Biochemist: The target is a DUF1413 domain-containing protein from Rhodobacterales, possibly just one domain of it: MTSADRIPIEAALEVRPPGEFRLPELLSDWDGRPIGEKVRLGNAFLREVRKGAFAGIRDAGRKAASGHLYCKES

The starting binder is a nanobody, numbered sequentially along its chain: EVQLVESGGGVVQPGGSLRLSCVASRIDFSGTVWAWYRQTPGNQRDWLATIFLSGRTRYADSVKGRFTVSRDNAKNTVYLQMNSLRPEDTALYYCRDLINGYWGQGTLVTVSS

Where does it sit?

Structural biologist: On a helical surface, where the target's nonpolar I7, A11 and V15 lie alongside its charged R6, E10 and E14. Every structure and outcome here is computed, and none has been tested experimentally.

Biochemist: The binder's L98, in CDR3, rests on the target's A11. What's the predicted effect of L98F on binding?

Structural biologist: Negative. The variant cannot be placed reliably on the target. Perhaps the ring is too bulky to fit against the helix.

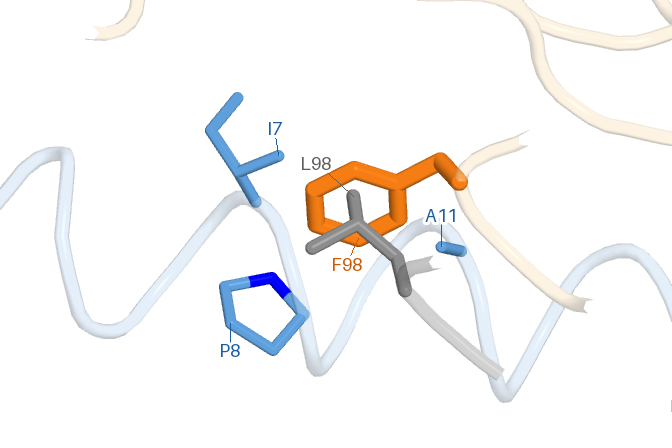
L98F near the target's I7, P8 and A11, with the old side chain gray, the new one orange and target residues blue. In every panel, a dashed line is a polar contact in that particular model; a bond that most other predictions lack is treated as absent in the text.

Biochemist: G31, in CDR1, only grazes the target's V15. True or false: G31M changes predicted binding very little.

Structural biologist: True. Methionine also just brushes V15, so the extra side chain seems to find little to hold. The starting design remains our baseline, the best design so far.

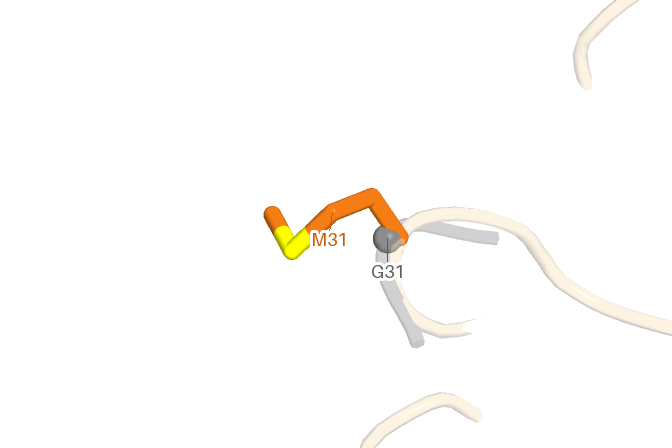
G31M, with no target residue close enough to draw.

Biochemist: F52, in CDR2, lies across the target's E10, A11 and E14. Is F52L expected to enhance or reduce affinity?

Structural biologist: Expected to reduce it. The binding pose becomes uncertain. Leucine is hydrophobic too, but probably cannot cover the helix as a flat ring does.

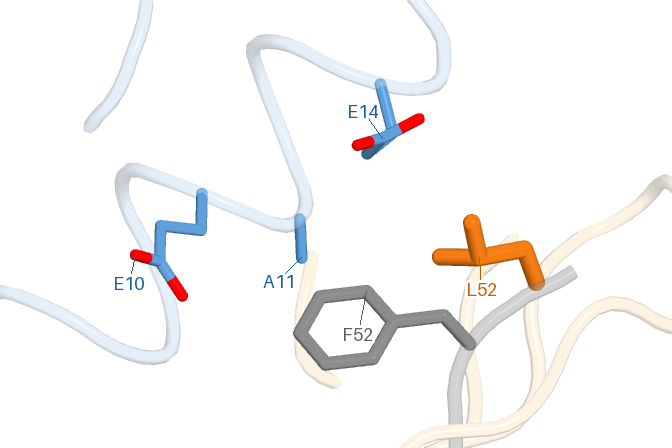
F52L beside the target's E10, A11 and E14.

Biochemist: R58, in CDR2, touches the target's I7 and forms a salt bridge with its E10, but sits near its positive R6. Is the R58H variant a stronger binder than the baseline?

Structural biologist: No, it's predicted to be weaker, with no dependable pose. Histidine, shorter and mostly neutral, likely gives up the salt bridge without offering another.

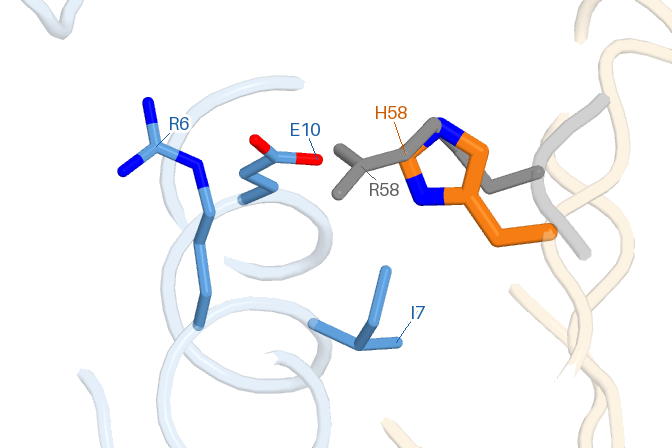
R58H with the target's R6, I7 and E10.

Biochemist: I99, in CDR3, sits against the target's A11 and V15. What does I99T do to predicted binding?

Structural biologist: Negative, and strongly so. No clear docking emerges. Threonine keeps the branched shape but is smaller and brings a hydroxyl to a nonpolar patch, which may explain it.

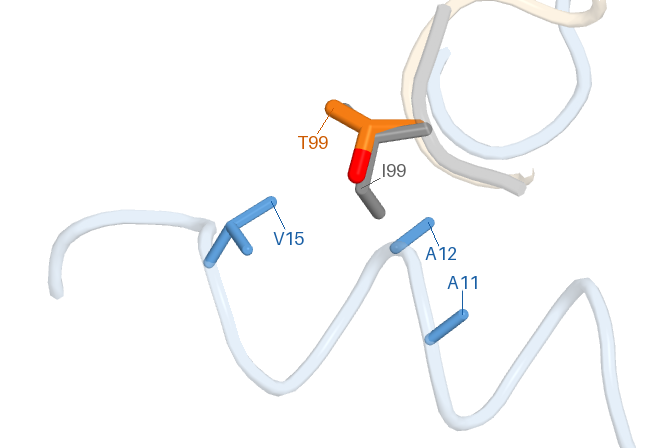
I99T near the target's A11, A12 and V15.

Biochemist: True or false: I99K, at that same contact with A11 and V15, leaves predicted binding almost unchanged.

Structural biologist: False; it deteriorates, though less than with threonine, and the pose is again unresolved. Lysine's long carbon chain might partly replace isoleucine, but its charge has no partner in those residues.

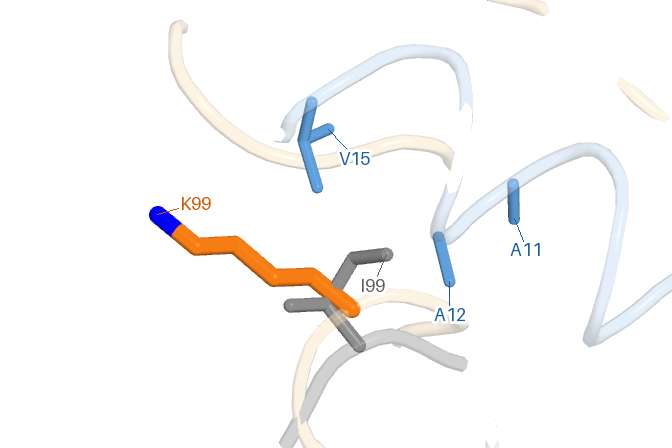
I99K near the target's A11, A12 and V15.

Biochemist: Should F52L with R58L enhance or reduce affinity? That replaces both the ring over the target's A11 and the arginine paired with its E10.

Structural biologist: It's expected to reduce it sharply, leaving no trustworthy pose. The drop exceeds that for F52L alone, so losing the salt bridge plausibly adds to the cost.

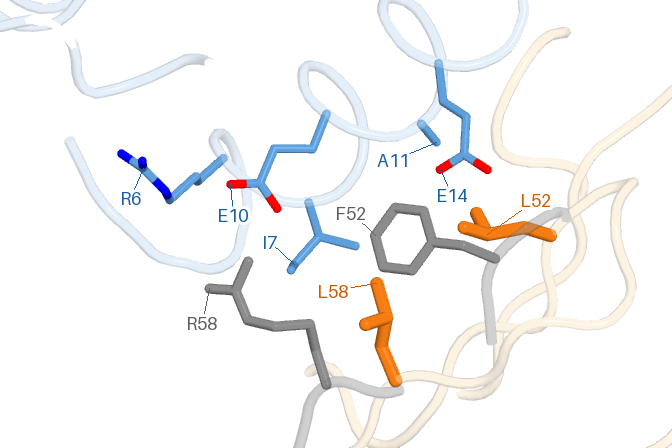
F52L and R58L with the target's R6, I7, E10, A11 and E14.

Biochemist: T50, in CDR2, contacts the target's I7, while G101, in CDR3, makes no lasting contact. Is the variant with T50V and G101S a stronger binder?

Structural biologist: Yes, stronger in the prediction, and it becomes the baseline. V50 still meets I7, and S101 lightly touches the target's loop at S28 and D29. The binder's I99 gains a backbone hydrogen bond to S28, though its R96 comes near the target's similarly charged R33. Valine may suit I7 better and serine may steady CDR3, but their contributions can't be separated.

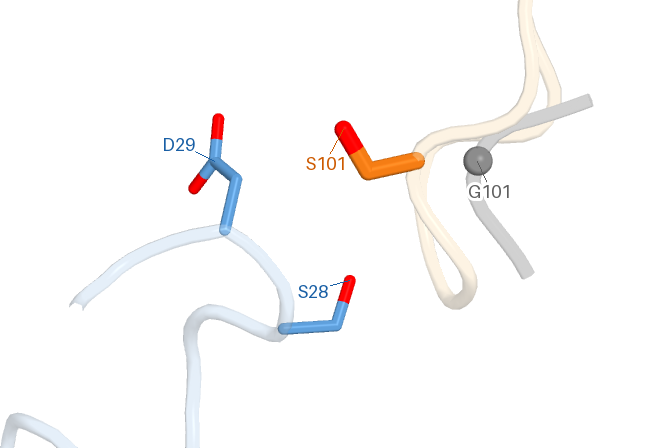
G101S beside the target's S28 and D29.

Biochemist: L53, in CDR2, leans on the target's E14 and V15 and makes a backbone hydrogen bond to E14. The predicted effect of L53V?

Structural biologist: Positive, so it's carried forward. V53 keeps the backbone bond but loses leucine's packing, and the binder's R58 leaves the target's I7. The neighboring S54 now bonds to E14 through both side chain and backbone. A smaller residue may let the loop settle around that glutamate.

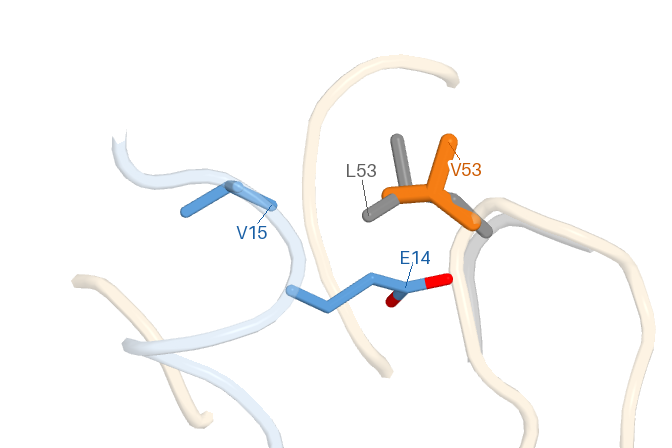
L53V with the target's E14 and V15.

Biochemist: F52 still covers the target's E10, A11 and E14, and V53 bonds to E14. True or false: F52L with V53I hardly changes predicted binding.

Structural biologist: False; it deteriorates greatly, and the complex is poorly defined. F52L has already hurt on its own, so this says little about isoleucine.

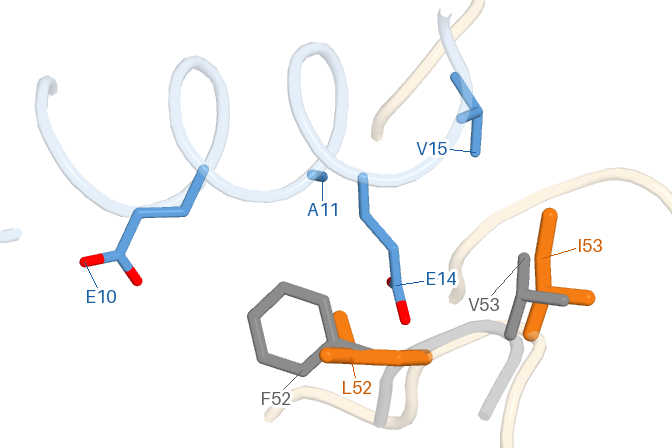
F52L and V53I with the target's E10, A11, E14 and V15.

Biochemist: F52's ring lies between the target's acidic E10 and E14. Is F52K expected to enhance or reduce affinity?

Structural biologist: To reduce it greatly, with no credible pose. Lysine could in principle pair with either glutamate, but covering A11 and the glutamates' carbon stems apparently matters more.

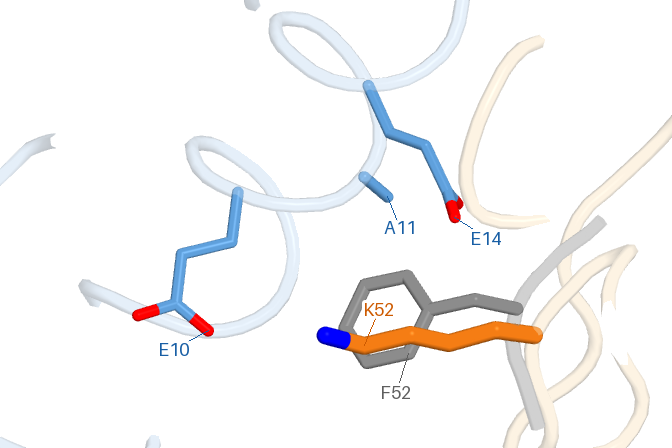
F52K beside the target's E10, A11 and E14.

Biochemist: L98 now touches the target's I7, P8 and A11. Does L98M, combined with F52K in place of that ring, give a stronger binder?

Structural biologist: No, a much weaker one is predicted, again without a settled pose. F52K alone does that, so we learn only that methionine doesn't rescue it.

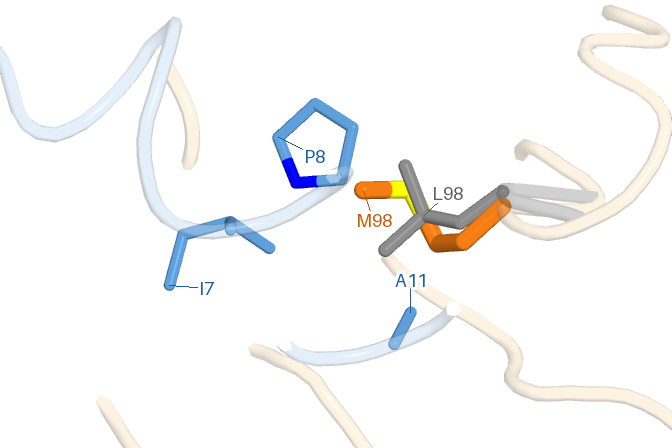
L98M near the target's I7, P8 and A11.

Biochemist: F52 and I99 share the target's A11, and I99 also reaches its V15 and S28. What's the predicted effect of F52H with I99N?

Structural biologist: Negative, by a wide margin. The binder's position can't be pinned down. Both substitutions bring polar groups to the nonpolar center, a likely cause, though neither is isolated.

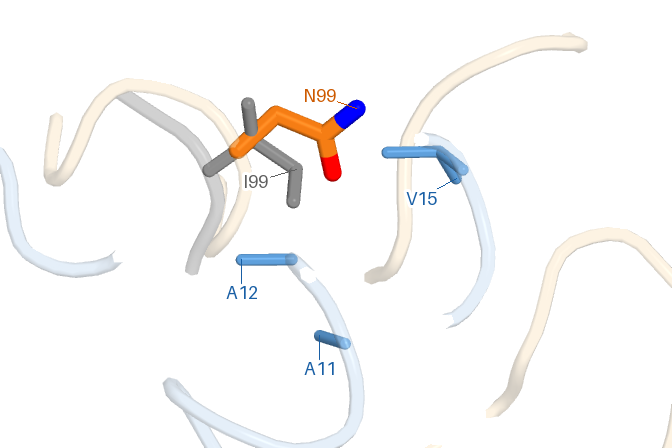
I99N near the target's A11, A12 and V15.

Biochemist: R58 still pairs with the target's E10 beside its R6, and N100, in CDR3, skims its S28. True or false: R58E with N100T changes predicted binding very little.

Structural biologist: False; it improves, giving a new baseline. E58 forms a salt bridge with R6. It sits near the negative E10, but the binder's R56 bridges to that residue. T100 gains a backbone hydrogen bond to S28, and the binder's R96 is no longer close to the target's R33. Unlike histidine or leucine, glutamate trades one salt bridge for another, which may help, although T100 could account for the gain too.

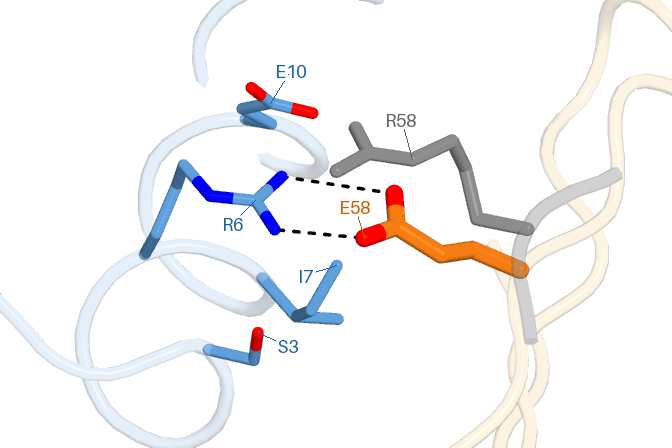
R58E with the target's S3, R6, I7 and E10.

Biochemist: In this baseline R96, in CDR3, forms a salt bridge with the target's D29. Should R96G enhance or reduce affinity?

Structural biologist: It's expected to reduce it severely. Glycine makes no stable contact, the binder's I99 and T100 lose their backbone bonds to S28, and its S101 comes off D29. The arginine seems to hold CDR3 against the target's loop.

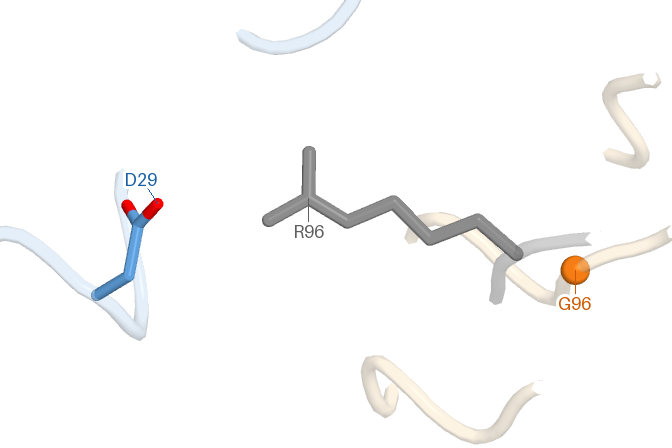
R96G beside the target's D29.

Biochemist: S54 hydrogen-bonds to the target's E14, while S101 bonds to its S28 and rests on its D29. Is the variant with S54T and S101G a stronger binder?

Structural biologist: No, it's modelled as weaker. T54 keeps only the backbone bond to E14, G101 merely grazes S28, and I99 loses its bond to S28. Either thinned set of hydrogen bonds could be responsible.

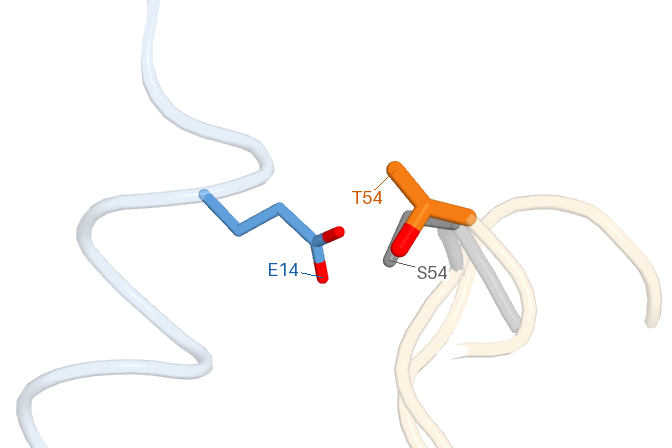
S54T beside the target's E14.

Biochemist: V33, in CDR1, touches the target's A11, and L98 touches its I7 and A11. How do V33F and L98F together affect predicted binding?

Structural biologist: Negatively, and heavily. No convincing pose remains. The added rings probably crowd the space around A11. L98F was unfavorable earlier, but V33F's own share is unknown.

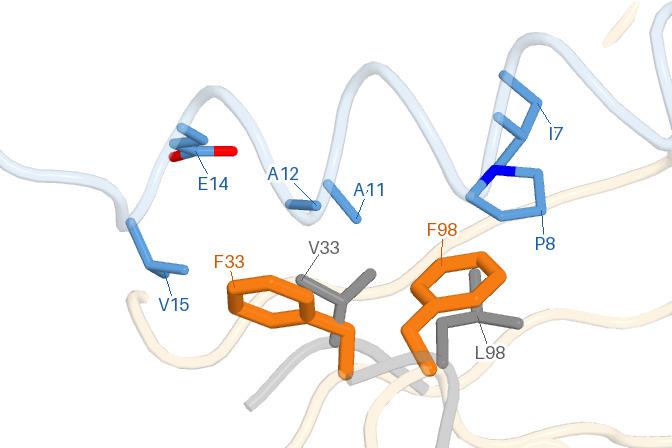
V33F and L98F with the target's I7, P8, A11, A12, E14 and V15.

Biochemist: Back to F52, over the target's E10, A11 and E14. True or false: on the present baseline, F52L alone makes little predicted difference.

Structural biologist: False; binding deteriorates steeply and the pose is uncertain. The contacts gained elsewhere don't appear to make up for the ring.

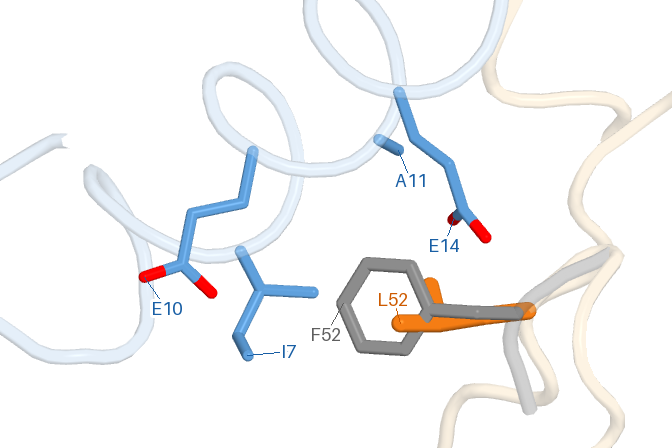
F52L with the target's I7, E10, A11 and E14.

Biochemist: L98 meets the target's I7 and A11, and T100 has its backbone bond to S28. Is L98I with T100S expected to enhance or reduce affinity?

Structural biologist: Expected to reduce it. I98 keeps A11 but touches P8 instead of I7. S100 retains the backbone bond, while the binder's S101 loses its packing against D29. Altered branching at 98 or the missing methyl at 100 could each loosen CDR3.

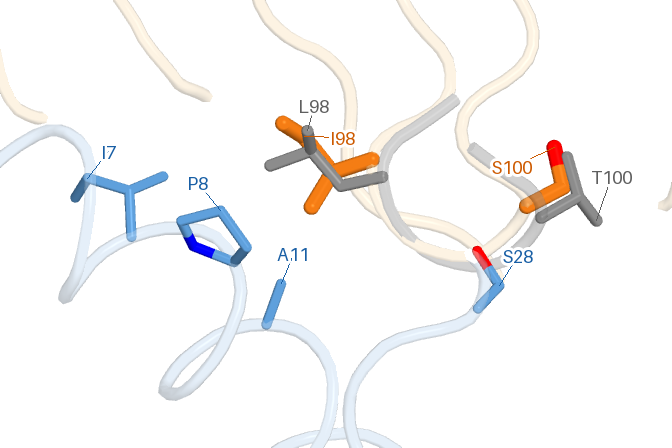
L98I and T100S with the target's I7, P8, A11 and S28.

Biochemist: Which design comes out best overall?

Structural biologist: The one carrying T50V, L53V, R58E, N100T and G101S. It's predicted to bind far better than the start, with a confidently modelled interface: EVQLVESGGGVVQPGGSLRLSCVASRIDFSGTVWAWYRQTPGNQRDWLAVIFVSGRTEYADSVKGRFTVSRDNAKNTVYLQMNSLRPEDTALYYCRDLITSYWGQGTLVTVSS

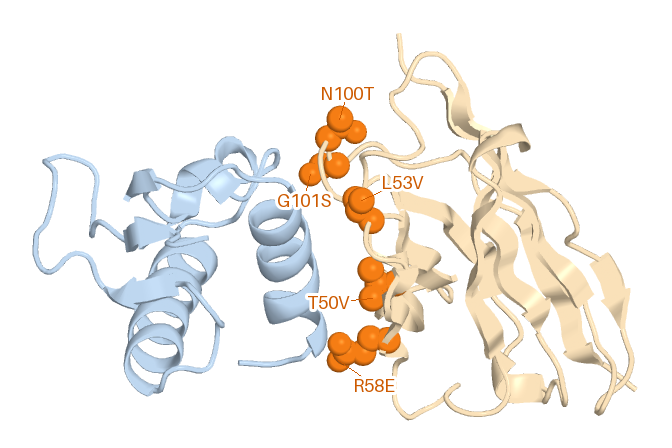
The final complex, with the target pale blue, the binder pale orange and side chains that differ from the start as orange spheres.

Biochemist: So what does this target want from a binder?

Structural biologist: The predictions favor a close-fitting hydrophobic center over the target's I7, A11 and V15: an aromatic F52, with aliphatic L98 and I99, supported by V33, W47 and V50. Around it they favor matched charges, with the binder's R96 on the target's D29, R56 on E10 and E58 on R6. Compact V53 and S54 suit the target's E14, while T100 and S101 supply hydrogen bonds to its S28. Support for V50, S54, E58, T100 and S101 comes only from paired substitutions.

They disfavor giving up the ring at 52, putting polar or charged side chains at 99, adding aromatic bulk at 98, leaving 58 uncharged, and removing the arginine at 96.